Designing a minibinder against a DUF3597 domain-containing protein

The starting design was an 83-residue minibinder that laid two helices against a DUF3597 domain-containing protein from Pseudomonadota. All structures and outcomes here are a structural model's predictions, plausible but untested by experiment.

Target sequence: MGIFSSIWNKITGHKPKAAPQPTPAPSAQPAPGAAPAPTPALPPVDVEAVLSDLAASKGGGGNWRTSIVDLLKLLDLDSSLAARKELAEELNVHAGEHGSAEQNIALSKAVWKKLAENGGQVPASLRD

Starting binder sequence: SEYDRRYIPFFRYAEPYVREQMKKAGVSKEKIEENISEVINDIFYEFEKRNGYQGLAQVAQGRLAAQFRRAARQPLLAFLRRQ

Here is the predicted structure of the unmutated complex.
Amino acid sequence: MGIFSSIWNKITGHKPKAAPQPTPAPSAQPAPGAAPAPTPALPPVDVEAVLSDLAASKGGGGNWRTSIVDLLKLLDLDSSLAARKELAEELNVHAGEHGSAEQNIALSKAVWKKLAENGGQVPASLRD
Amino acid sequence: SEYDRRYIPFFRYAEPYVREQMKKAGVSKEKIEENISEVINDIFYEFEKRNGYQGLAQVAQGRLAAQFRRAARQPLLAFLRRQ
């Protein structure tokens, strides 16, 4: 049970209030029971959409796209140095001293990379 | 990235000021180290909101000191209230 899992769970458990859910299972709905009904978390989670919705509901999320601190705050997770240190151990991030600008930047990029590896839809600009 | 190019120099410019303000307010060395990067992050966001992306490059060159101090006010106060 790690901090990254908490991040992933917050993102995948959030349901955007965005307007109408697309019921027209897009053209892939030639049959409502399209077989096989994959159990895959089948639509890739649009991470940016989820986080944008969360930020809007909170009146803004700061620089959540590029700041690990703002991302953690947006998700109502512990954003303290201790939490970021633990996250760095989980993701094997060692770009500088804990809490340094270099380390915080590397943590943000590593989180985005890991979200993409877990099947989230993440713009390439955030992973770099 | 463009964010990295602004964030790192801003952090380096801001750190001595923020550290001194926390020290003057009586914050212990351990609490300063625990919190300083989060406070600087909040100042960065406030500064960018007030002064734009171009202002971030200027502050690292020692310009816009008054604007930096204005952006620092609320994040520092919010942190100090939590102590």

The binder's first helix set Asp4, Tyr7, Ile8 and Phe11 against a helical patch of the target formed by Ala101 and Ile105. Salt bridges ran from binder Asp4 to target Lys109 and from binder Arg12 to target Glu102. The second helix, from Ser37 to Glu48, crossed a more polar surface comprising target Val69, Asp70, Lys73, Arg84 and nearby loops.

1. For the Tyr45→Asn variant, we'd expect much stronger binding than for the starting design. On the second helix, the tyrosine had rested against target loop residue Gly62, whereas asparagine hydrogen-bonded to target Asn63 and Asp70. A short amide probably suited this polar spot better than a bulky ring, even though binder Ile8 lost touch with target Ala101. This variant became the incumbent.

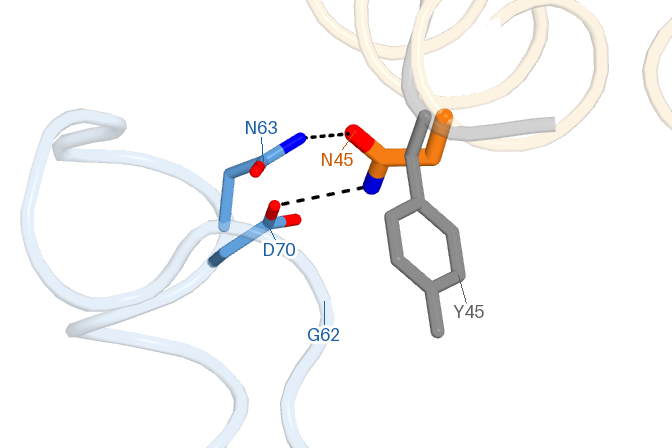
Tyr45→Asn beside target Gly62, Asn63 and Asp70, with the old side chain in gray, the new one in orange and target residues in blue. Only one of the repeated predictions is pictured each time, with dashes for its possible hydrogen bonds; a bond that most other predictions lack is treated as absent in the text.

2. As far as predicted binding goes, Tyr3→Gln/Glu38→Arg was highly detrimental. Binder Tyr3, on the first helix, had lain against target Asn63 and Thr66, while Glu38 touched target Val69 and hydrogen-bonded to Ser79. The variant could not be placed reliably. Losing the ring or bringing a positive charge near target Lys73 and Arg84 could each have been responsible. Neither edit was kept.

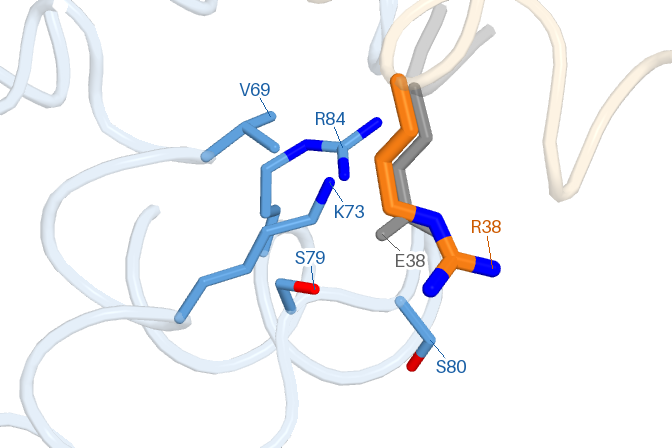
Glu38→Arg with target Val69, Lys73, Ser79, Ser80 and Arg84.

3. In our computational screen, Glu33→Tyr/Glu48→Phe was predicted to weaken binding. Both sites lay on the second helix. Tyrosine settled against target Leu81, which Glu33 had only grazed, but phenylalanine gave up Glu48's hydrogen bond to target Asn63. Binder Ile8 regained target Ala101, and Glu38 lost its snug fit against target Ser79. The polar losses may have outweighed the added hydrophobic contact, and the incumbent stayed.

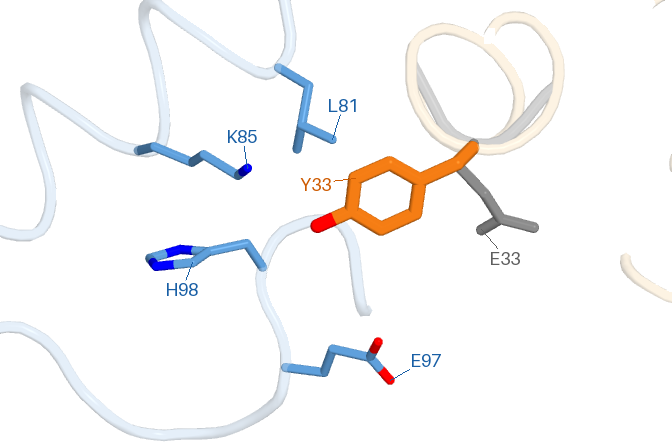
Glu33→Tyr with target Leu81, Lys85, Glu97 and His98.

4. With Asp4→Arg/Asn41→Asp, we'd expect far weaker binding than the incumbent's. Binder Asp4 had touched target Ile105 and paired with Lys109, and Asn41 had sat against target Val69, hydrogen-bonding to Ser67 and Asp70. No dependable binding mode emerged. Each edit would put like charges together, arginine by Lys109 and aspartate by Asp70, so either might have done the damage. Both were dropped.

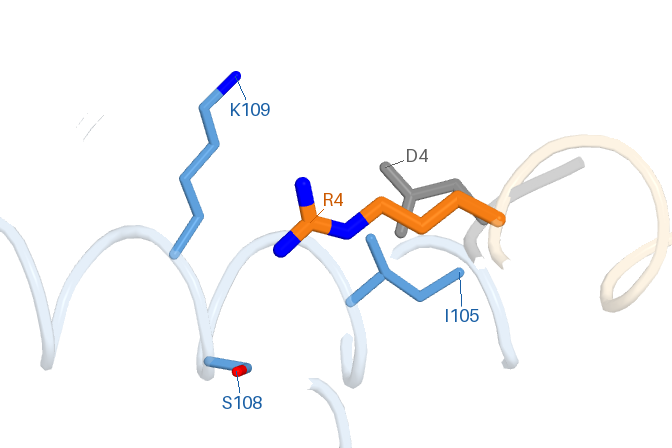
Asp4→Arg with target Ile105, Ser108 and Lys109.

5. For predicted binding, Phe11→His/Glu33→Arg was beneficial. Histidine lay against target Ala101 as phenylalanine had, and arginine, like the glutamate before it, only brushed target Leu81. These contacts did not explain the gain, and neither edit could be credited separately. Both joined Asn45 in the new incumbent.

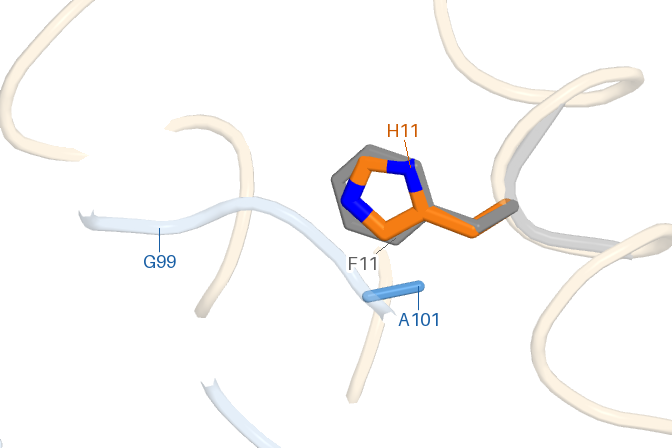
Phe11→His with target Gly99 and Ala101.

6. Lys24→Arg/Phe44→Trp was predicted to weaken binding. Position 24, on the binder's first helix, made no lasting contact with the target as either residue. On the second helix, tryptophan skimmed target Asn63 just as Phe44 had. The contacts offered no explanation, though the larger ring might have fitted less well within the binder. The incumbent was retained.

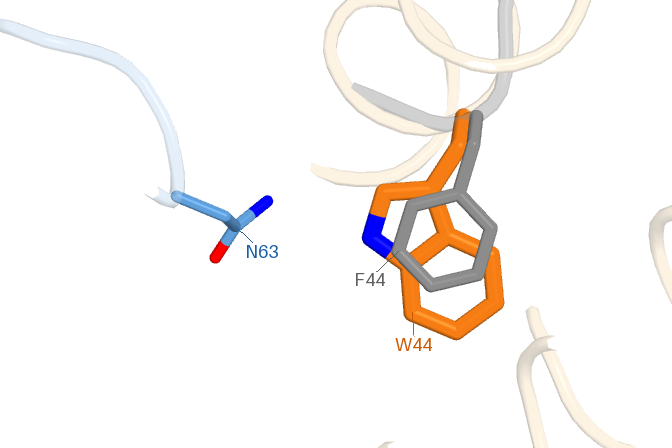
Phe44→Trp beside target Asn63.

7. For the His11→Phe/Asn45→Tyr variant, we'd expect binding to fall far below the incumbent's. These reversions left Arg33 as the only difference from the starting design, and the complex could no longer be modelled with confidence. Both histidine and phenylalanine had previously reached target Ala101, so the likelier cause was losing Asn45's hydrogen bonds to target Asn63 and Asp70, in line with trial 1. His11 and Asn45 stayed.

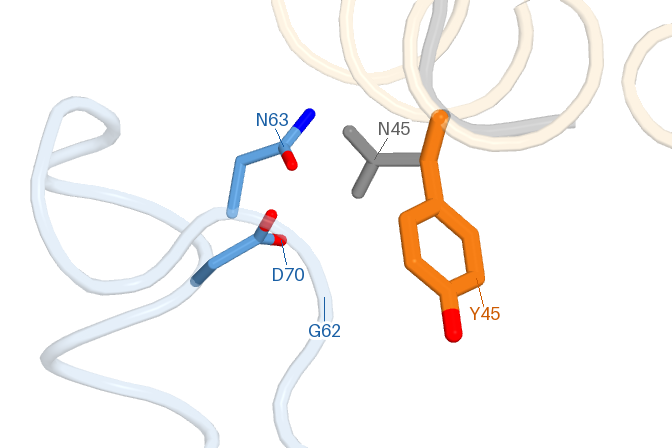
Asn45→Tyr with target Gly62, Asn63 and Asp70.

8. In terms of modelled binding, Glu38→Ile was detrimental. In the incumbent, Glu38 lay against target Val69, hydrogen-bonded to Ser79 and also formed a salt bridge with Lys73. Isoleucine kept only the Val69 contact. A purely hydrophobic side chain apparently left the polar groups around this site unsatisfied, so glutamate remained.

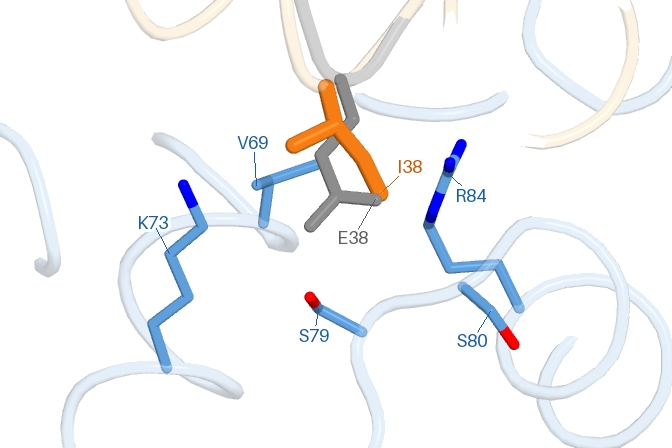
Glu38→Ile with target Val69, Lys73, Ser79, Ser80 and Arg84.

9. Our calculations predicted that Glu38→Lys/Phe44→Tyr would greatly weaken binding. The variant found no convincing position on the target. Lysine would replace the salt bridge to target Lys73 with repulsion, echoing the arginine of trial 2. However, tyrosine also added a hydroxyl to a ring at the fringe of target Asn63, so the charge reversal could not take sole blame. Neither edit was adopted.

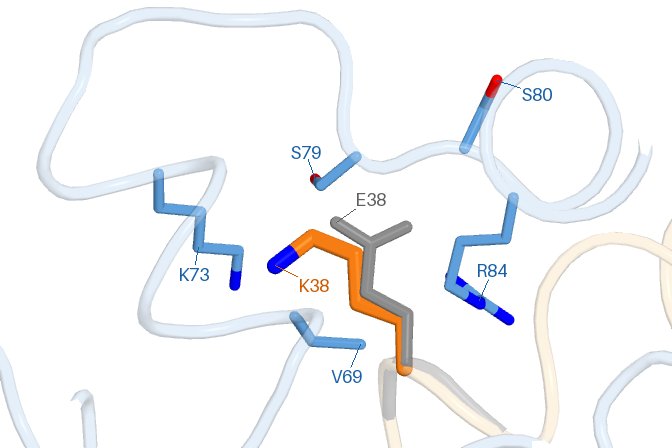
Glu38→Lys, laid onto the earlier design's pose, with target Val69, Lys73, Ser79, Ser80 and Arg84.

10. With Asp4→Glu/Glu38→His, we'd expect weaker binding than the incumbent's. The longer acid at position 4 preserved both the contact with target Ile105 and the salt bridge to Lys109. Histidine still lay against target Val69, Lys73 and Ser79 and kept the Ser79 hydrogen bond, but it lost the salt bridge to Lys73. That uncompensated loss was a plausible cause, although the extra length at position 4 could also have mattered. The incumbent stood.

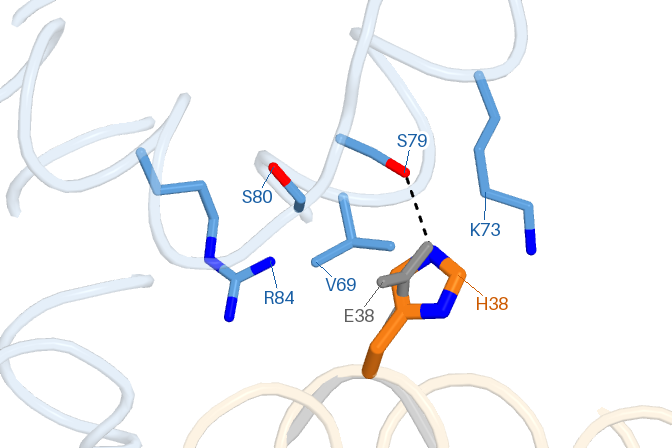
Glu38→His with target Val69, Lys73, Ser79, Ser80 and Arg84.

11. As far as computed binding goes, Tyr3→Ile/Asp42→Glu was severely detrimental. The incumbent's Tyr3 covered target loop residues Asn63, Thr66 and Ser67, and its Asp42 paired with target Lys73 while lying close to the like-charged Asp70. The variant's placement was too uncertain to interpret. Isoleucine may have covered the loop poorly, or the longer acid may have upset that balance of charges. Both edits were discarded.

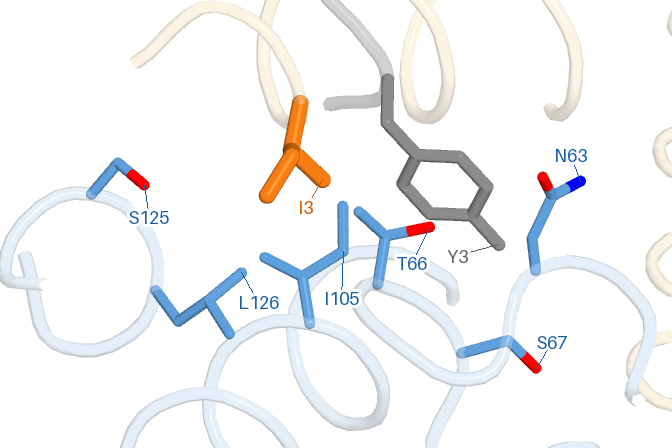
Tyr3→Ile with target Asn63, Thr66, Ser67 and Ile105.

12. In the screen, Tyr3→Lys/Asn45→Asp was predicted to weaken binding sharply, and no trustworthy complex was obtained. Lysine removed the ring that had rested on the target's Asn63 loop. Aspartate, though shaped like asparagine, would lose the amide's hydrogen-bond donor and face target Asp70 with a like charge. Either change could have sufficed, and neither was carried forward.

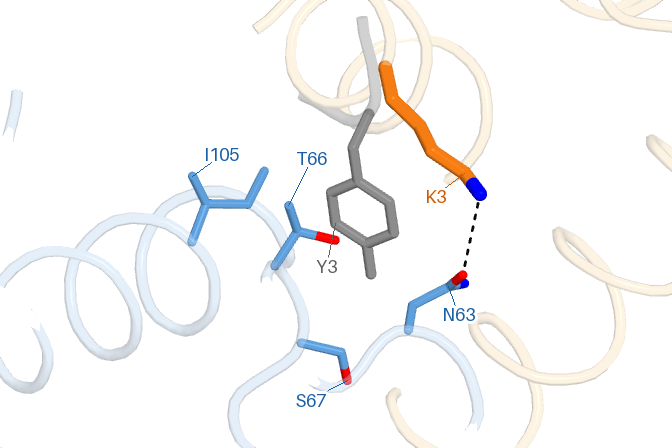
Tyr3→Lys with target Asn63, Thr66, Ser67 and Ile105.

13. For the Asn45→Gly variant, we'd expect much weaker binding than the incumbent's. This edit alone removed the side chain that hydrogen-bonded to target Asn63 and Asp70, and the binder no longer docked reliably. Glycine might also have loosened the second helix. Still, the result suggested that asparagine had done more in trial 1 than relieve the bulk of tyrosine, and it was kept.

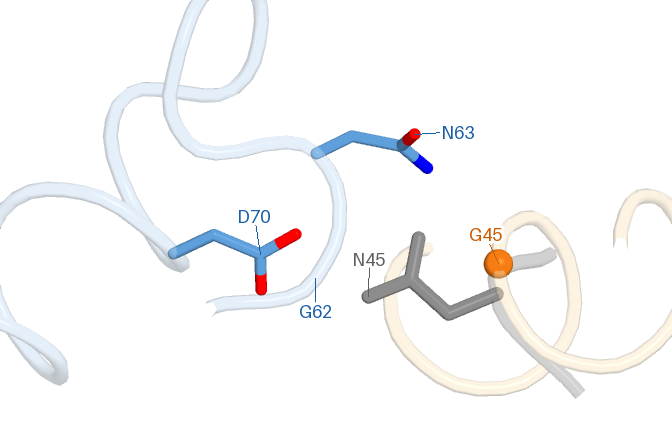
Asn45→Gly with target Gly62, Asn63 and Asp70.

14. For predicted binding, Glu38→Asn was roughly neutral. Asparagine gave up the contacts with target Val69 and Lys73, including the salt bridge, but hydrogen-bonded to the backbone of target Ser79 and to Arg84. Binder Ile8 also lost contact with target Glu102. The new bonds seemed to compensate, suggesting that a negative charge was dispensable here if other polar partners were engaged. With no clear gain, the incumbent kept Glu38.

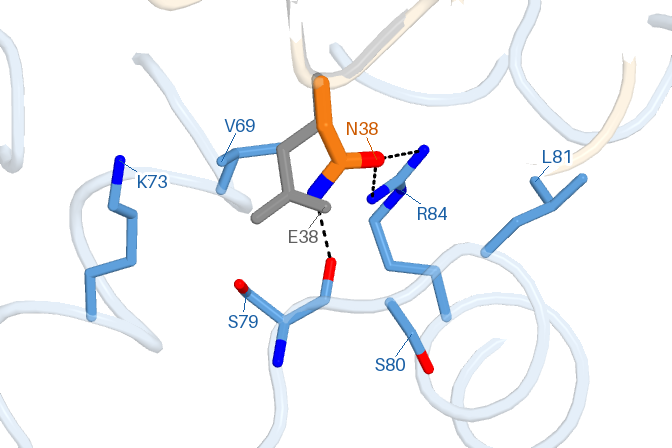
Glu38→Asn with target Val69, Lys73, Ser79, Ser80, Leu81 and Arg84.

15. Phe44→Thr was predicted to weaken binding substantially. Phenylalanine had only grazed target Asn63, and threonine made no persistent target contact. The larger changes were on the binder's first helix, where Tyr3 lost target Asn63, Asp4 lost Ile105 and Tyr7 lost Ala101. The ring may therefore have been supporting the arrangement of the two helices, a role threonine could not fill. Phe44 stayed.

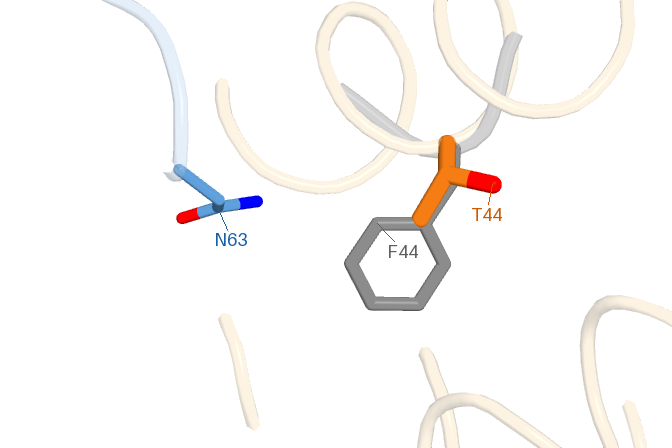
Phe44→Thr beside target Asn63.

16. With Ile8→Leu/Glu34→Tyr, we'd expect binding far weaker than the incumbent's. Leucine kept Ile8's contacts with target Glu102 and Ile105 and added Ala101. On the second helix, tyrosine lay against target Ser80 and Leu81, where Glu34 had merely brushed Leu81. Binder Ser37 also gained a hydrogen bond to the backbone of target Gly99. The richer contacts did not account for the decline, and both edits were set aside.

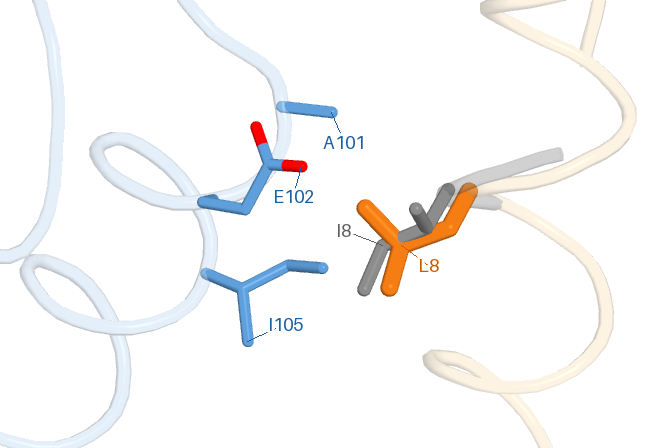
Ile8→Leu with target Ala101, Glu102 and Ile105.

The best design overall was the incumbent from trial 5, carrying Phe11→His/Glu33→Arg/Tyr45→Asn. Its interface was modelled with confidence, and it was predicted to bind far more strongly than the starting design.

Final binder sequence: SEYDRRYIPFHRYAEPYVREQMKKAGVSKEKIRENISEVINDIFNEFEKRNGYQGLAQVAQGRLAAQFRRAARQPLLAFLRRQ

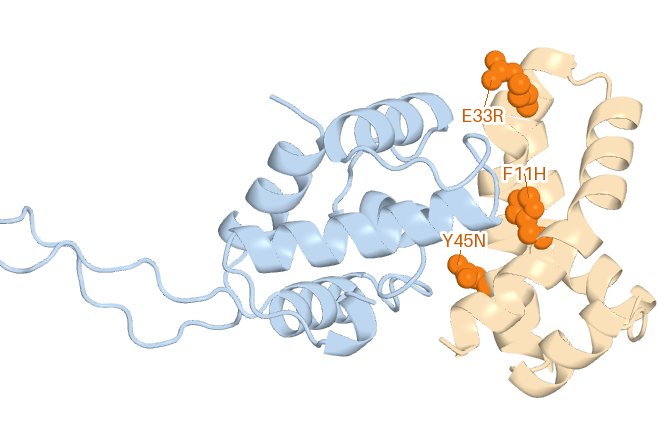
The whole final complex, with the target in pale blue, the binder in pale orange and the side chains that differ from the start as orange spheres.

For this target, the predictions favor a second helix with well-matched polar side chains. The clearest preference is for asparagine at binder position 45, bridging target Asn63 and Asp70. Position 38 favors glutamate or asparagine, engaging target Ser79 together with Lys73 or Arg84. Phenylalanine is favored at 44, probably for structural support. The best design also retains Ser37 against target Arg84, Asn41 against Ser67 and Asp70, Asp42 against Lys73 and Glu48 against Asn63, though none was tested alone.

On the first helix, the favored arrangement has Tyr3 over the target's Asn63 loop, with Tyr7, Ile8 and His11 covering the Ala101–Ile105 patch. Asp4 and Arg12 flank them, complementing target Lys109 and Glu102. His11 and Arg33 are supported only as a pair.

The predictions argue against tyrosine or glycine at binder position 45, isoleucine at 38 and threonine at 44. On evidence from paired edits, they also discourage replacing Tyr3, putting positive charges at 4 or 38, putting acids at 41 or 45, and adding aromatic rings near target Leu81 merely to enlarge the interface.